Side-chain chemistry of a minibinder against a VOC domain-containing protein

This site on a VOC domain-containing protein mixes acidic and basic side chains with aromatic rings and loops containing proline and glycine. A binder, here a helical one of 80 residues, must cover nonpolar surface while finding partners for the polar groups it takes out of water. All structures and binding outcomes here are predictions from modeled complexes, not measurements.

Target sequence: MHKSKLAGFIIDCQTPDLEGSAKFWGAALGMKTETFPGEAGKKYIKLQSPVTQLYIEVQTVTHPSRVHLDIETDDIEAEVARLQQLGAKEVERIKTWVIMEAPTGHRFCVVQAEPGSTFDETANRWQE

Starting binder sequence: SEHLSPGEMRALRERVFRLTVEALRAIGQLSEARRAFVRRVLSEMGDEEILEVRELLRKNPDPAKFIRDFRAYVRVWKRL

Computed backbone of the complex, before any changes:
Amino acid sequence: MHKSKLAGFIIDCQTPDLEGSAKFWGAALGMKTETFPGEAGKKYIKLQSPVTQLYIEVQTVTHPSRVHLDIETDDIEAEVARLQQLGAKEVERIKTWVIMEAPTGHRFCVVQAEPGSTFDETANRWQE
Amino acid sequence: SEHLSPGEMRALRERVFRLTVEALRAIGQLSEARRAFVRRVLSEMGDEEILEVRELLRKNPDPAKFIRDFRAYVRVWKRL
Repeated sequence: MHKSKLAGFIIDCQTPDLEGSAKFWGAALGMKTETFPGEAGKKYIKLQSPVTQLYIEVQTVTHPSRVHLDIETDDIEAEVARLQQLGAKEVERIKTWVIMEAPTGHRFCVVQAEPGSTFDETANRWQE
Repeated sequence: SEHLSPGEMRALRERVFRLTVEALRAIGQLSEARRAFVRRVLSEMGDEEILEVRELLRKNPDPAKFIRDFRAYVRVWKRL
């Protein structure tokens, strides 16, 4: 048995202009932007989502623009296997997160849940 | 830019830990598991990351706001 849930949405913008991208999406969605300090702030800008359990973040990418989902889990390998049984394919692994492709053609990420978060209270439980 | 002695850094790490735990307490979210998580994640951070969490504390005097930003920072930091 393991747990997983929808964690959030990432707006992938094919541009080097992180601040301009976040400004547009913040204004379009009526959400204030929030920067991270340090290296994190160079890669991501957070939008203050009214649904606090689901983060919305803007990043810049070199591939065509899209929105992708993050699925968080307490067991990366079990969740990848579950999603593969549903028809998804693994595309790439980066340390503790996995990029997958759904049978619908959408790329998404499987990421490690934070033990100190609200994950345990809200996540789906899966039997193997 | 900012240079702290090793003793000053140790004191800062303990202060960041205490303030983060107190913020969790203030919003009714302190638990043994969450205290342990904060201790572990701060111990994994380098000095630069600790200074960045100090900045998050300075920017967010509201404990609920700080805890939301801290959790988001840790999540994104782990992706770097």

Each design makes one or more swaps in the parent sequence, meaning the best binder up to that point, and is compared with it.

1. With p.Glu52Asp, predicted binding is much stronger. In helix 3, the binder's Glu52 lies against target Pro37 and Gly38, whereas aspartate touches only the proline. Binder Tyr73 also gains contact with target Ala40. The same charge on a shorter side chain may fit this loop more comfortably. The swap enters the parent sequence.

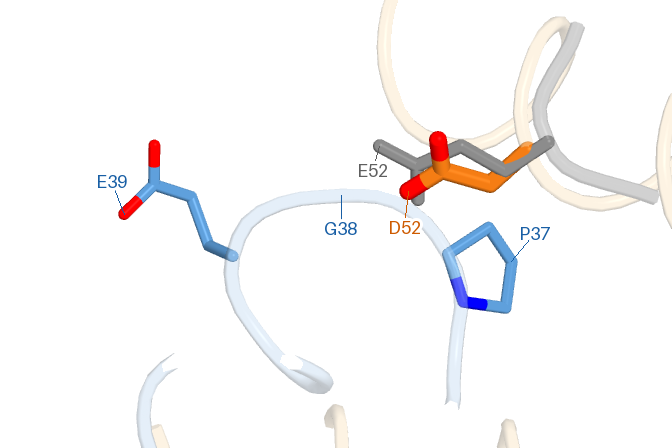
The p.Glu52Asp swap, with the old side chain gray, the new one orange, and target Pro37, Gly38 and Glu39 blue. Throughout, dashed lines are the polar contacts of just the one model drawn; some don't hold up in repeat predictions, and the text doesn't count them.

2. The swap p.Arg71Gln leaves predicted affinity about the same. Glutamine, in helix 4, preserves arginine's hydrogen bond to the backbone of target Gly116 but gives up the packing against Gly116 and Ser117. That packing therefore seems dispensable. The parent sequence stands.

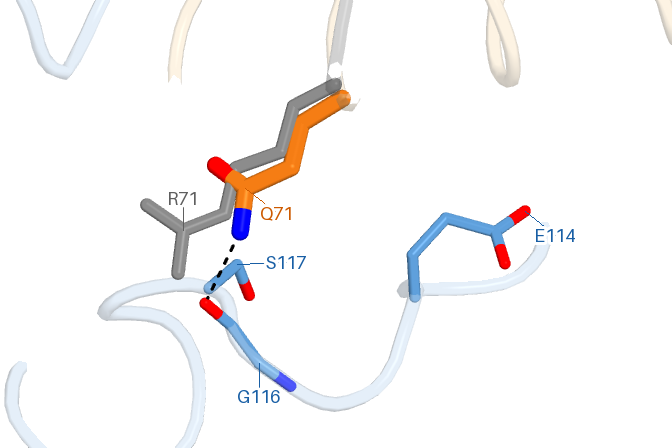
The p.Arg71Gln swap beside target Glu114, Gly116 and Ser117.

3. Combining p.Lys65Arg, p.Arg68Asn and p.Ala72Thr is expected to hurt greatly. Binder Arg65 keeps the salt bridge to target Glu34, and the new asparagine and threonine both hydrogen-bond to target Lys46. However, binder Tyr73, Val76 and Arg79 each lose some packing. Branched threonine may shift helix 4, although its effect is not isolated. None is kept.

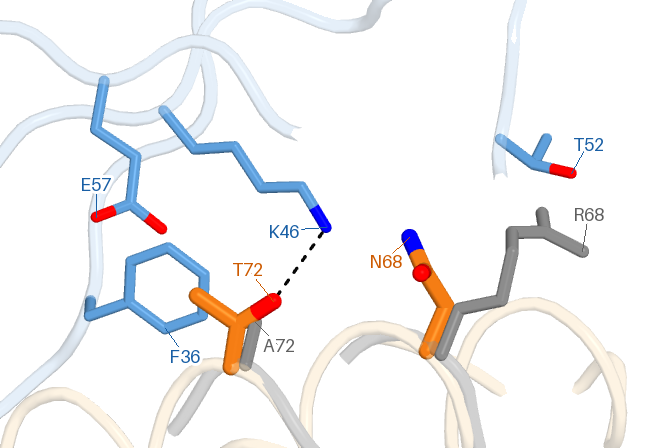
The p.Ala72Thr and p.Arg68Asn swaps with target Phe36, Lys46, Thr52 and Glu57.

4. Predicted affinity decreases with p.Arg71Lys and p.Arg75Lys. Binder position 71 trades its hydrogen bond to target Gly116 for contact with Glu114, while position 75 loses its salt bridge to target Glu57 and only grazes Tyr55. Charge is conserved, which suggests that arginine's reach or flat guanidinium group matters at one or both positions. The pair is dropped.

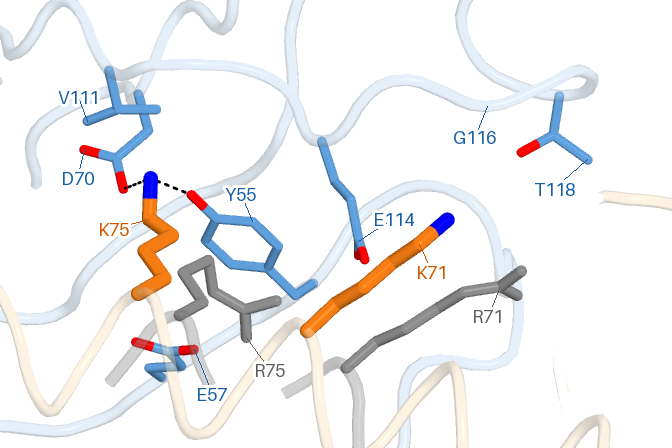
The p.Arg75Lys and p.Arg71Lys swaps near target Tyr55, Glu57, Glu114 and Gly116.

5. For p.Lys59Arg, the predicted effect is positive. Lysine in helix 3 scarcely reaches target Thr35, but arginine hydrogen-bonds to its backbone, plausibly thanks to its extra length. Binder Arg68 also picks up contact with target Thr52. This design becomes the parent sequence.

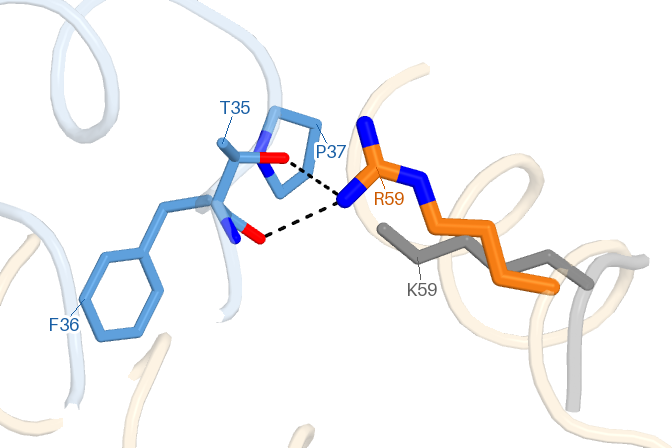
The p.Lys59Arg swap alongside target Thr35, Phe36 and Pro37.

6. Together, p.Phe37Val and p.Arg75Trp make predicted binding much weaker. In the parent sequence, Phe37 of helix 2 covers target Glu114, Pro115 and Gly116, and binder Arg75 pairs with target Glu57. The new design cannot be placed reliably, so losing those interactions is only a possible explanation. Both swaps are discarded.

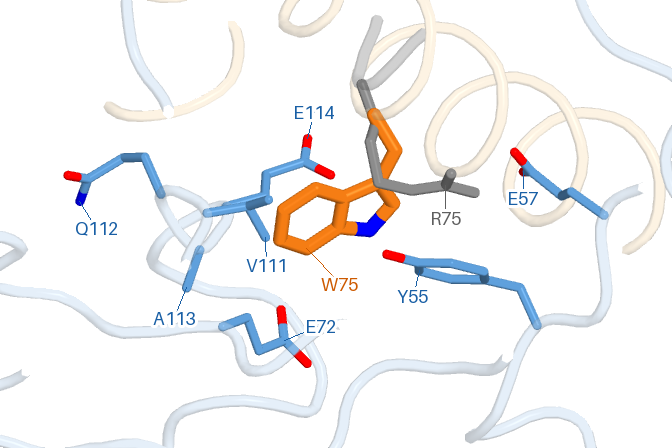
The p.Arg75Trp swap among target Tyr55, Glu57, Val111 and Glu114.

7. The charge reversal p.Lys78Glu is expected to hurt. Binder Lys78, late in helix 4, forms a salt bridge with target Glu114, whereas glutamate merely brushes target Lys95, Thr96 and Trp97. Binder Arg71 takes over the bridge but releases the target's Gly116 backbone, an exchange that may be unfavorable. Lysine stays.

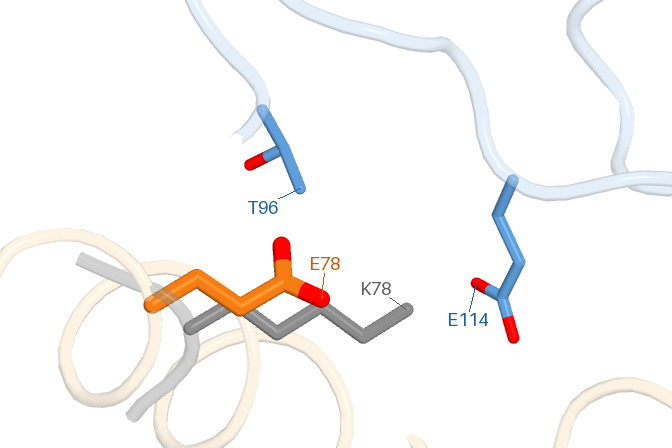
The p.Lys78Glu swap with target Thr96 and Glu114.

8. A design carrying p.Gln29Leu, p.Arg34Asn and p.Arg75Met shows a large decrease in predicted affinity. Leu29, in a binder loop, gains contact with target Gly116, but binder Asn34 loses arginine's bonds to target Gly116, Ser117 and Glu121. Methionine still lies against target Tyr55 yet cannot form the Glu57 salt bridge. Added nonpolar contact apparently fails to repay these polar losses, and the design is set aside.

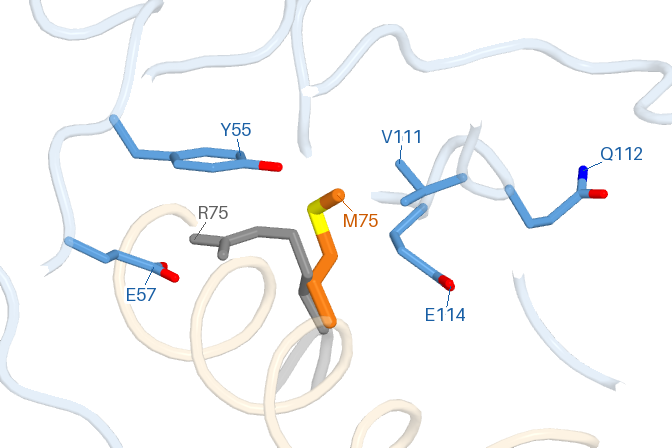
The p.Arg75Met swap near target Tyr55, Glu57, Val111 and Glu114.

9. The predicted effect of p.Phe37Leu with p.Asp52Phe is strongly negative. The original residues each meet a target proline, Pro115 and Pro37 respectively. No dependable bound arrangement emerges for this design, so contacts cannot explain the result. The parent sequence is unchanged.

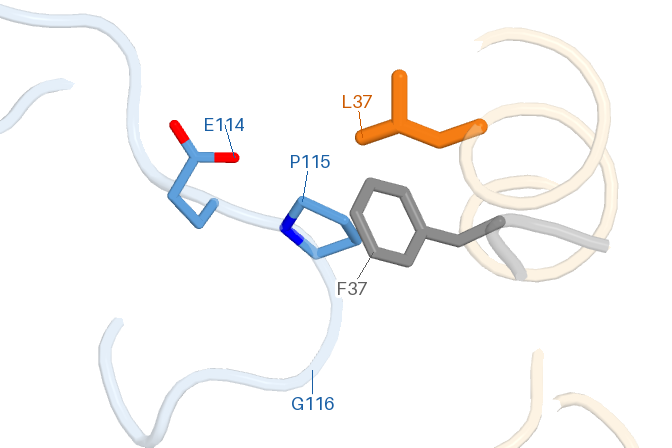
The p.Phe37Leu swap beside target Glu114, Pro115 and Gly116.

10. Predicted binding is far weaker with p.Ala72Leu, p.Arg75Leu and p.Val76Tyr. Binder Leu72 extends beyond target Phe36 to Lys46 and Tyr55, and the new tyrosine hydrogen-bonds to target Glu57. That glutamate loses its salt bridge to binder Arg75, however, and binder Tyr73 leaves target Pro37. Crowding and the missing charge could both contribute. All three swaps are rejected.

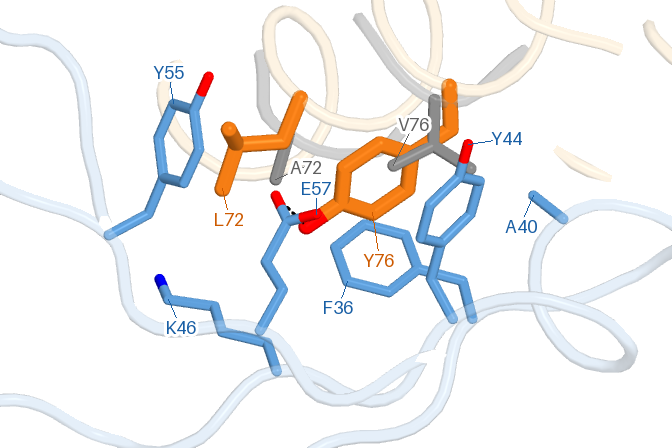
The p.Val76Tyr and p.Ala72Leu swaps with target Phe36, Tyr44, Lys46, Tyr55 and Glu57.

11. With p.Arg79Lys, the predicted effect is roughly neutral. At the end of helix 4, lysine retains the salt bridge to target Asp70 and the contact with Trp97, and adds one with Tyr44. Either long, positive side chain seems adequate here. The parent sequence keeps arginine.

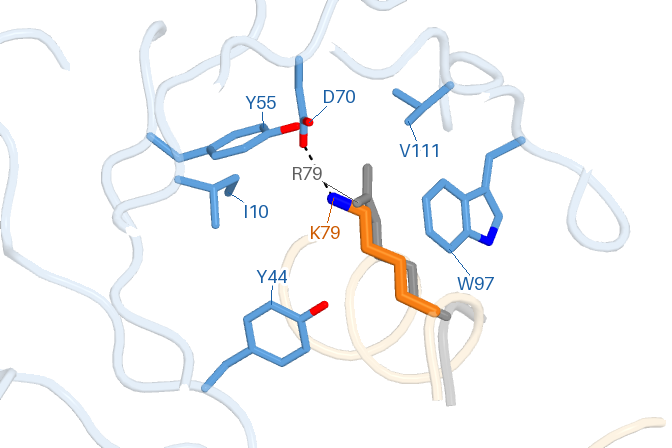
The p.Arg79Lys swap among target Tyr44, Asp70 and Trp97.

12. Predicted affinity holds about steady with p.Arg15Glu, p.Asp69Ala and p.Lys78Glu. Binder position 15, in helix 1, makes no lasting contact either way. Alanine removes both a salt bridge to target Lys46 and a likely repulsion from Glu34, while binder Glu78 hydrogen-bonds to target Thr96. Since p.Lys78Glu alone is expected to hurt, its companions appear to compensate. Nothing is carried forward.

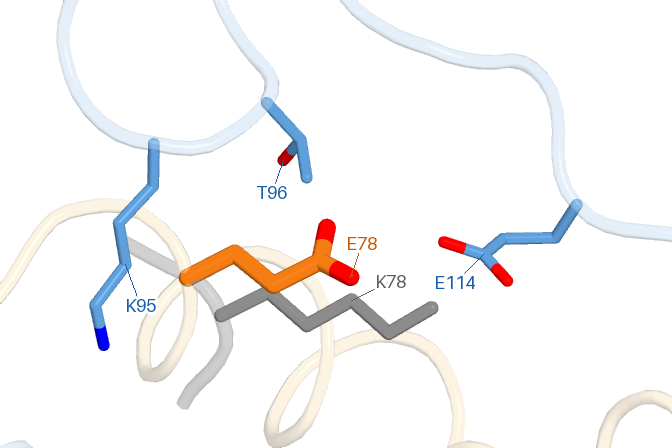
The p.Lys78Glu swap near target Lys95, Thr96 and Glu114.

13. Pairing p.Leu56Met with p.Ala72Tyr sharply decreases predicted affinity. Methionine in helix 3 adds contact with target Phe36, and tyrosine stretches to target Lys46, Tyr55 and Glu57, hydrogen-bonding to the last. Meanwhile, binder Tyr73 loses target Phe36 and Pro37. As in designs 3 and 10, a larger residue at binder position 72 may pry its neighbor away. Neither swap is retained.

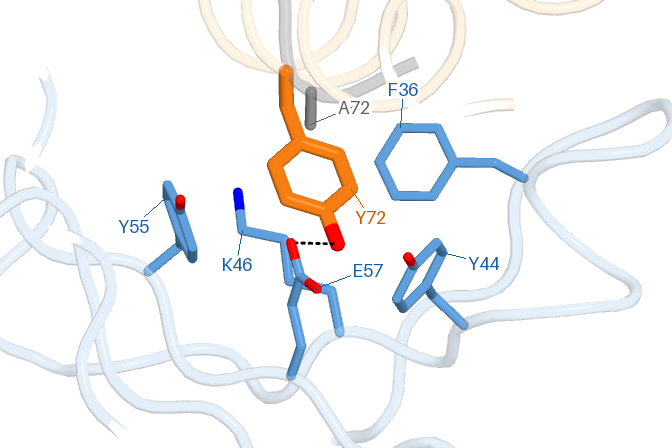
The p.Ala72Tyr swap with target Phe36, Tyr44, Lys46, Tyr55 and Glu57.

14. The swap p.Asp52Leu has a large negative predicted effect. Leucine touches target Gly38 as well as Pro37, as the starting glutamate does, while binder Glu55 and Tyr73 lose contact with target Pro37 and Phe36 respectively. This loop seems to prefer a short, polar neighbor, and aspartate remains.

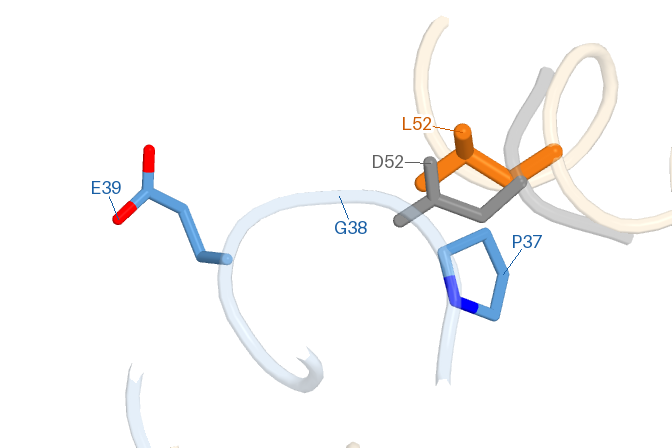
The p.Asp52Leu swap beside target Pro37, Gly38 and Glu39.

15. With p.Lys65Glu, p.Arg79Lys and p.Leu80Gln, predicted binding is much weaker. Binder position 65 loses its salt bridge to target Glu34, and the terminal glutamine only skims target Glu39, Ala40 and Lys43, where leucine rests. Because p.Arg79Lys alone changes little, suspicion falls on the other two swaps. The design is dropped.

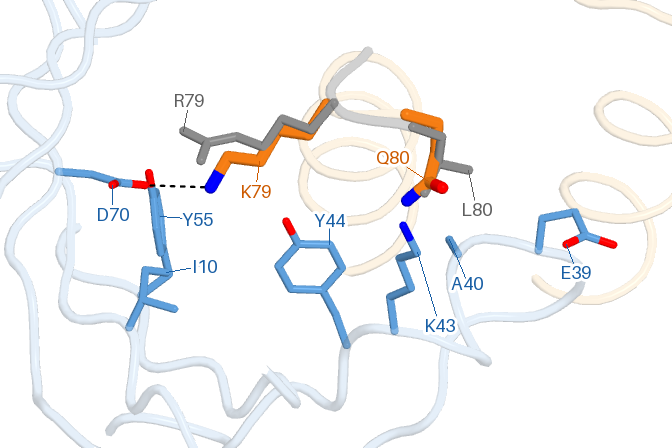
The p.Arg79Lys and p.Leu80Gln swaps near target Glu39, Ala40, Lys43 and Asp70.

16. On its own, p.Phe37Leu decreases predicted affinity. Phenylalanine spans target Glu114, Pro115 and Gly116, but leucine reaches only the proline, suggesting that a broad ring suits this loop. The loss is smaller than in design 9, which implicates p.Asp52Phe there too. Leucine is not adopted.

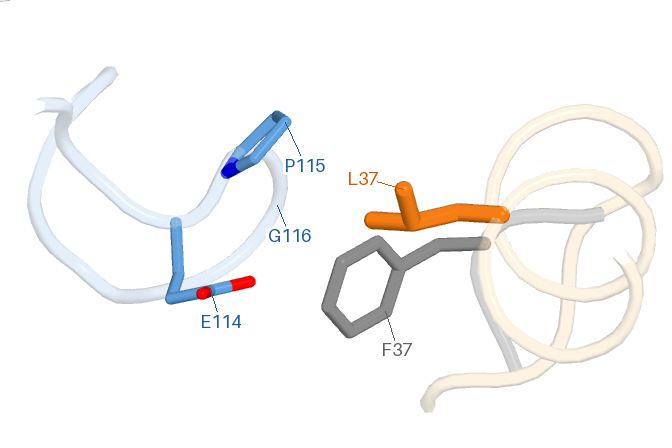
The p.Phe37Leu swap with target Glu114, Pro115 and Gly116.

17. The combination of p.Phe37Trp and p.Arg71Ser is expected to help. Tryptophan keeps an aromatic surface against target Glu114 and Pro115, and serine hydrogen-bonds to Glu114 in place of arginine's bond to Gly116. A large ring and a small polar residue may share this loop well, though neither can be credited alone. Both join the parent sequence.

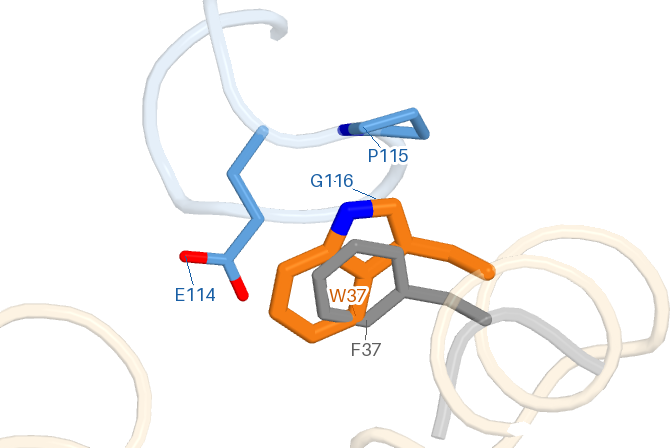
The p.Phe37Trp swap alongside target Glu114, Pro115 and Gly116.

18. Predicted affinity increases with p.Arg68Asp, p.Asp69Ala and p.Val76Met. The salt bridge to target Lys46 passes from binder position 69 to 68, although the acid remains near target Glu34. Methionine keeps valine's contacts with target Phe36 and Tyr44 and exchanges Ala40 for Glu57. Binder Leu56, Ala72 and Arg79 also gain packing, suggesting a snugger overall fit. The swaps are carried forward as a group.

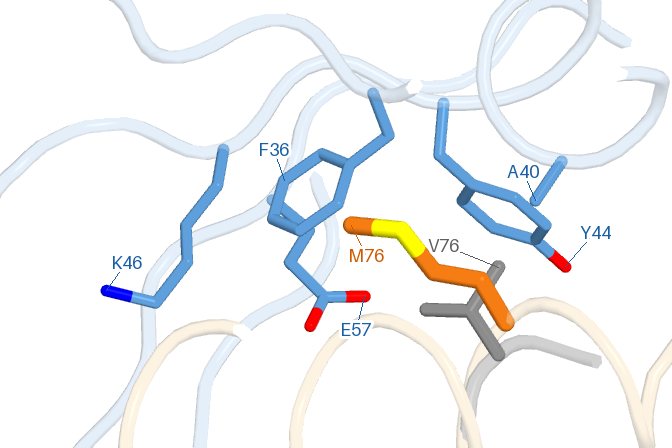
The p.Val76Met swap among target Phe36, Ala40, Tyr44, Lys46 and Glu57.

19. For p.Arg75Tyr, predicted binding is weaker. Tyrosine lies against target Tyr55 and Glu57 and hydrogen-bonds to Asp70, but the Glu57 salt bridge disappears. Binder Arg34 and Ser71 also lose their bonds to target Glu114, though other binder residues engage it instead. A neutral ring seems a poor substitute for arginine in these acidic surroundings, and the parent sequence stands.

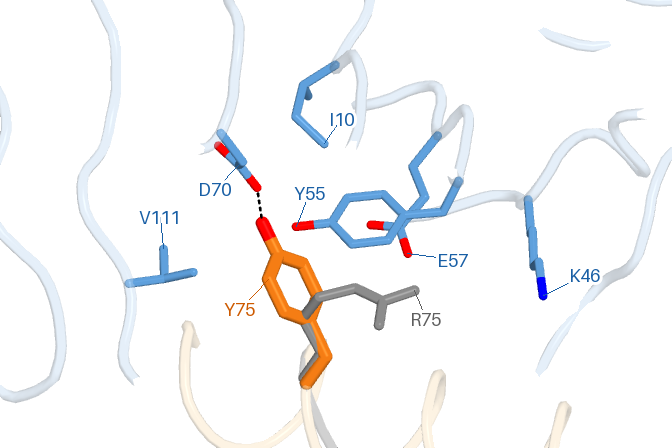
The p.Arg75Tyr swap near target Tyr55, Glu57 and Asp70.

Design 18 is the best overall, with much stronger predicted binding than the start. It carries p.Phe37Trp, p.Glu52Asp, p.Lys59Arg, p.Arg68Asp, p.Asp69Ala, p.Arg71Ser and p.Val76Met.

Final binder sequence: SEHLSPGEMRALRERVFRLTVEALRAIGQLSEARRAWVRRVLSEMGDEEILDVRELLRRNPDPAKFIDAFSAYVRMWKRL

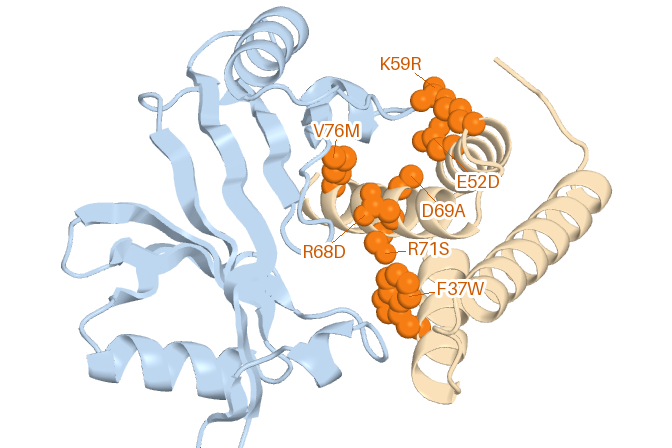
The final complex, with the target pale blue, the binder pale orange and side chains that differ from the start as orange spheres.

The predictions favor an interface centered on binder helix 4. There, Arg75 pairs with target Glu57, and arginine or lysine at position 79 pairs with target Asp70. The binder's small Ala72, together with Tyr73 and Met76, covers target Phe36, while its nonpolar Leu80 rests just beyond the helix. Binder Asp68 meets target Lys46, though the evidence supports it only jointly with the binder's Ala69 and Met76.

At the flanking target loops, the models prefer a short binder Asp52 beside target Pro37, a long binder Arg59 reaching the target's Thr35 backbone, and an aromatic residue at binder position 37 over target Pro115, with tryptophan doing well alongside binder Ser71.

They disfavor leucine at binder position 37 or 52 and a lone charge reversal at 78. Every design that enlarges binder Ala72 or replaces binder Arg75 also has weaker predicted binding, although most carry other swaps too. Extra bulk appears to offer little here when its new contacts displace neighboring packing or cost a salt bridge.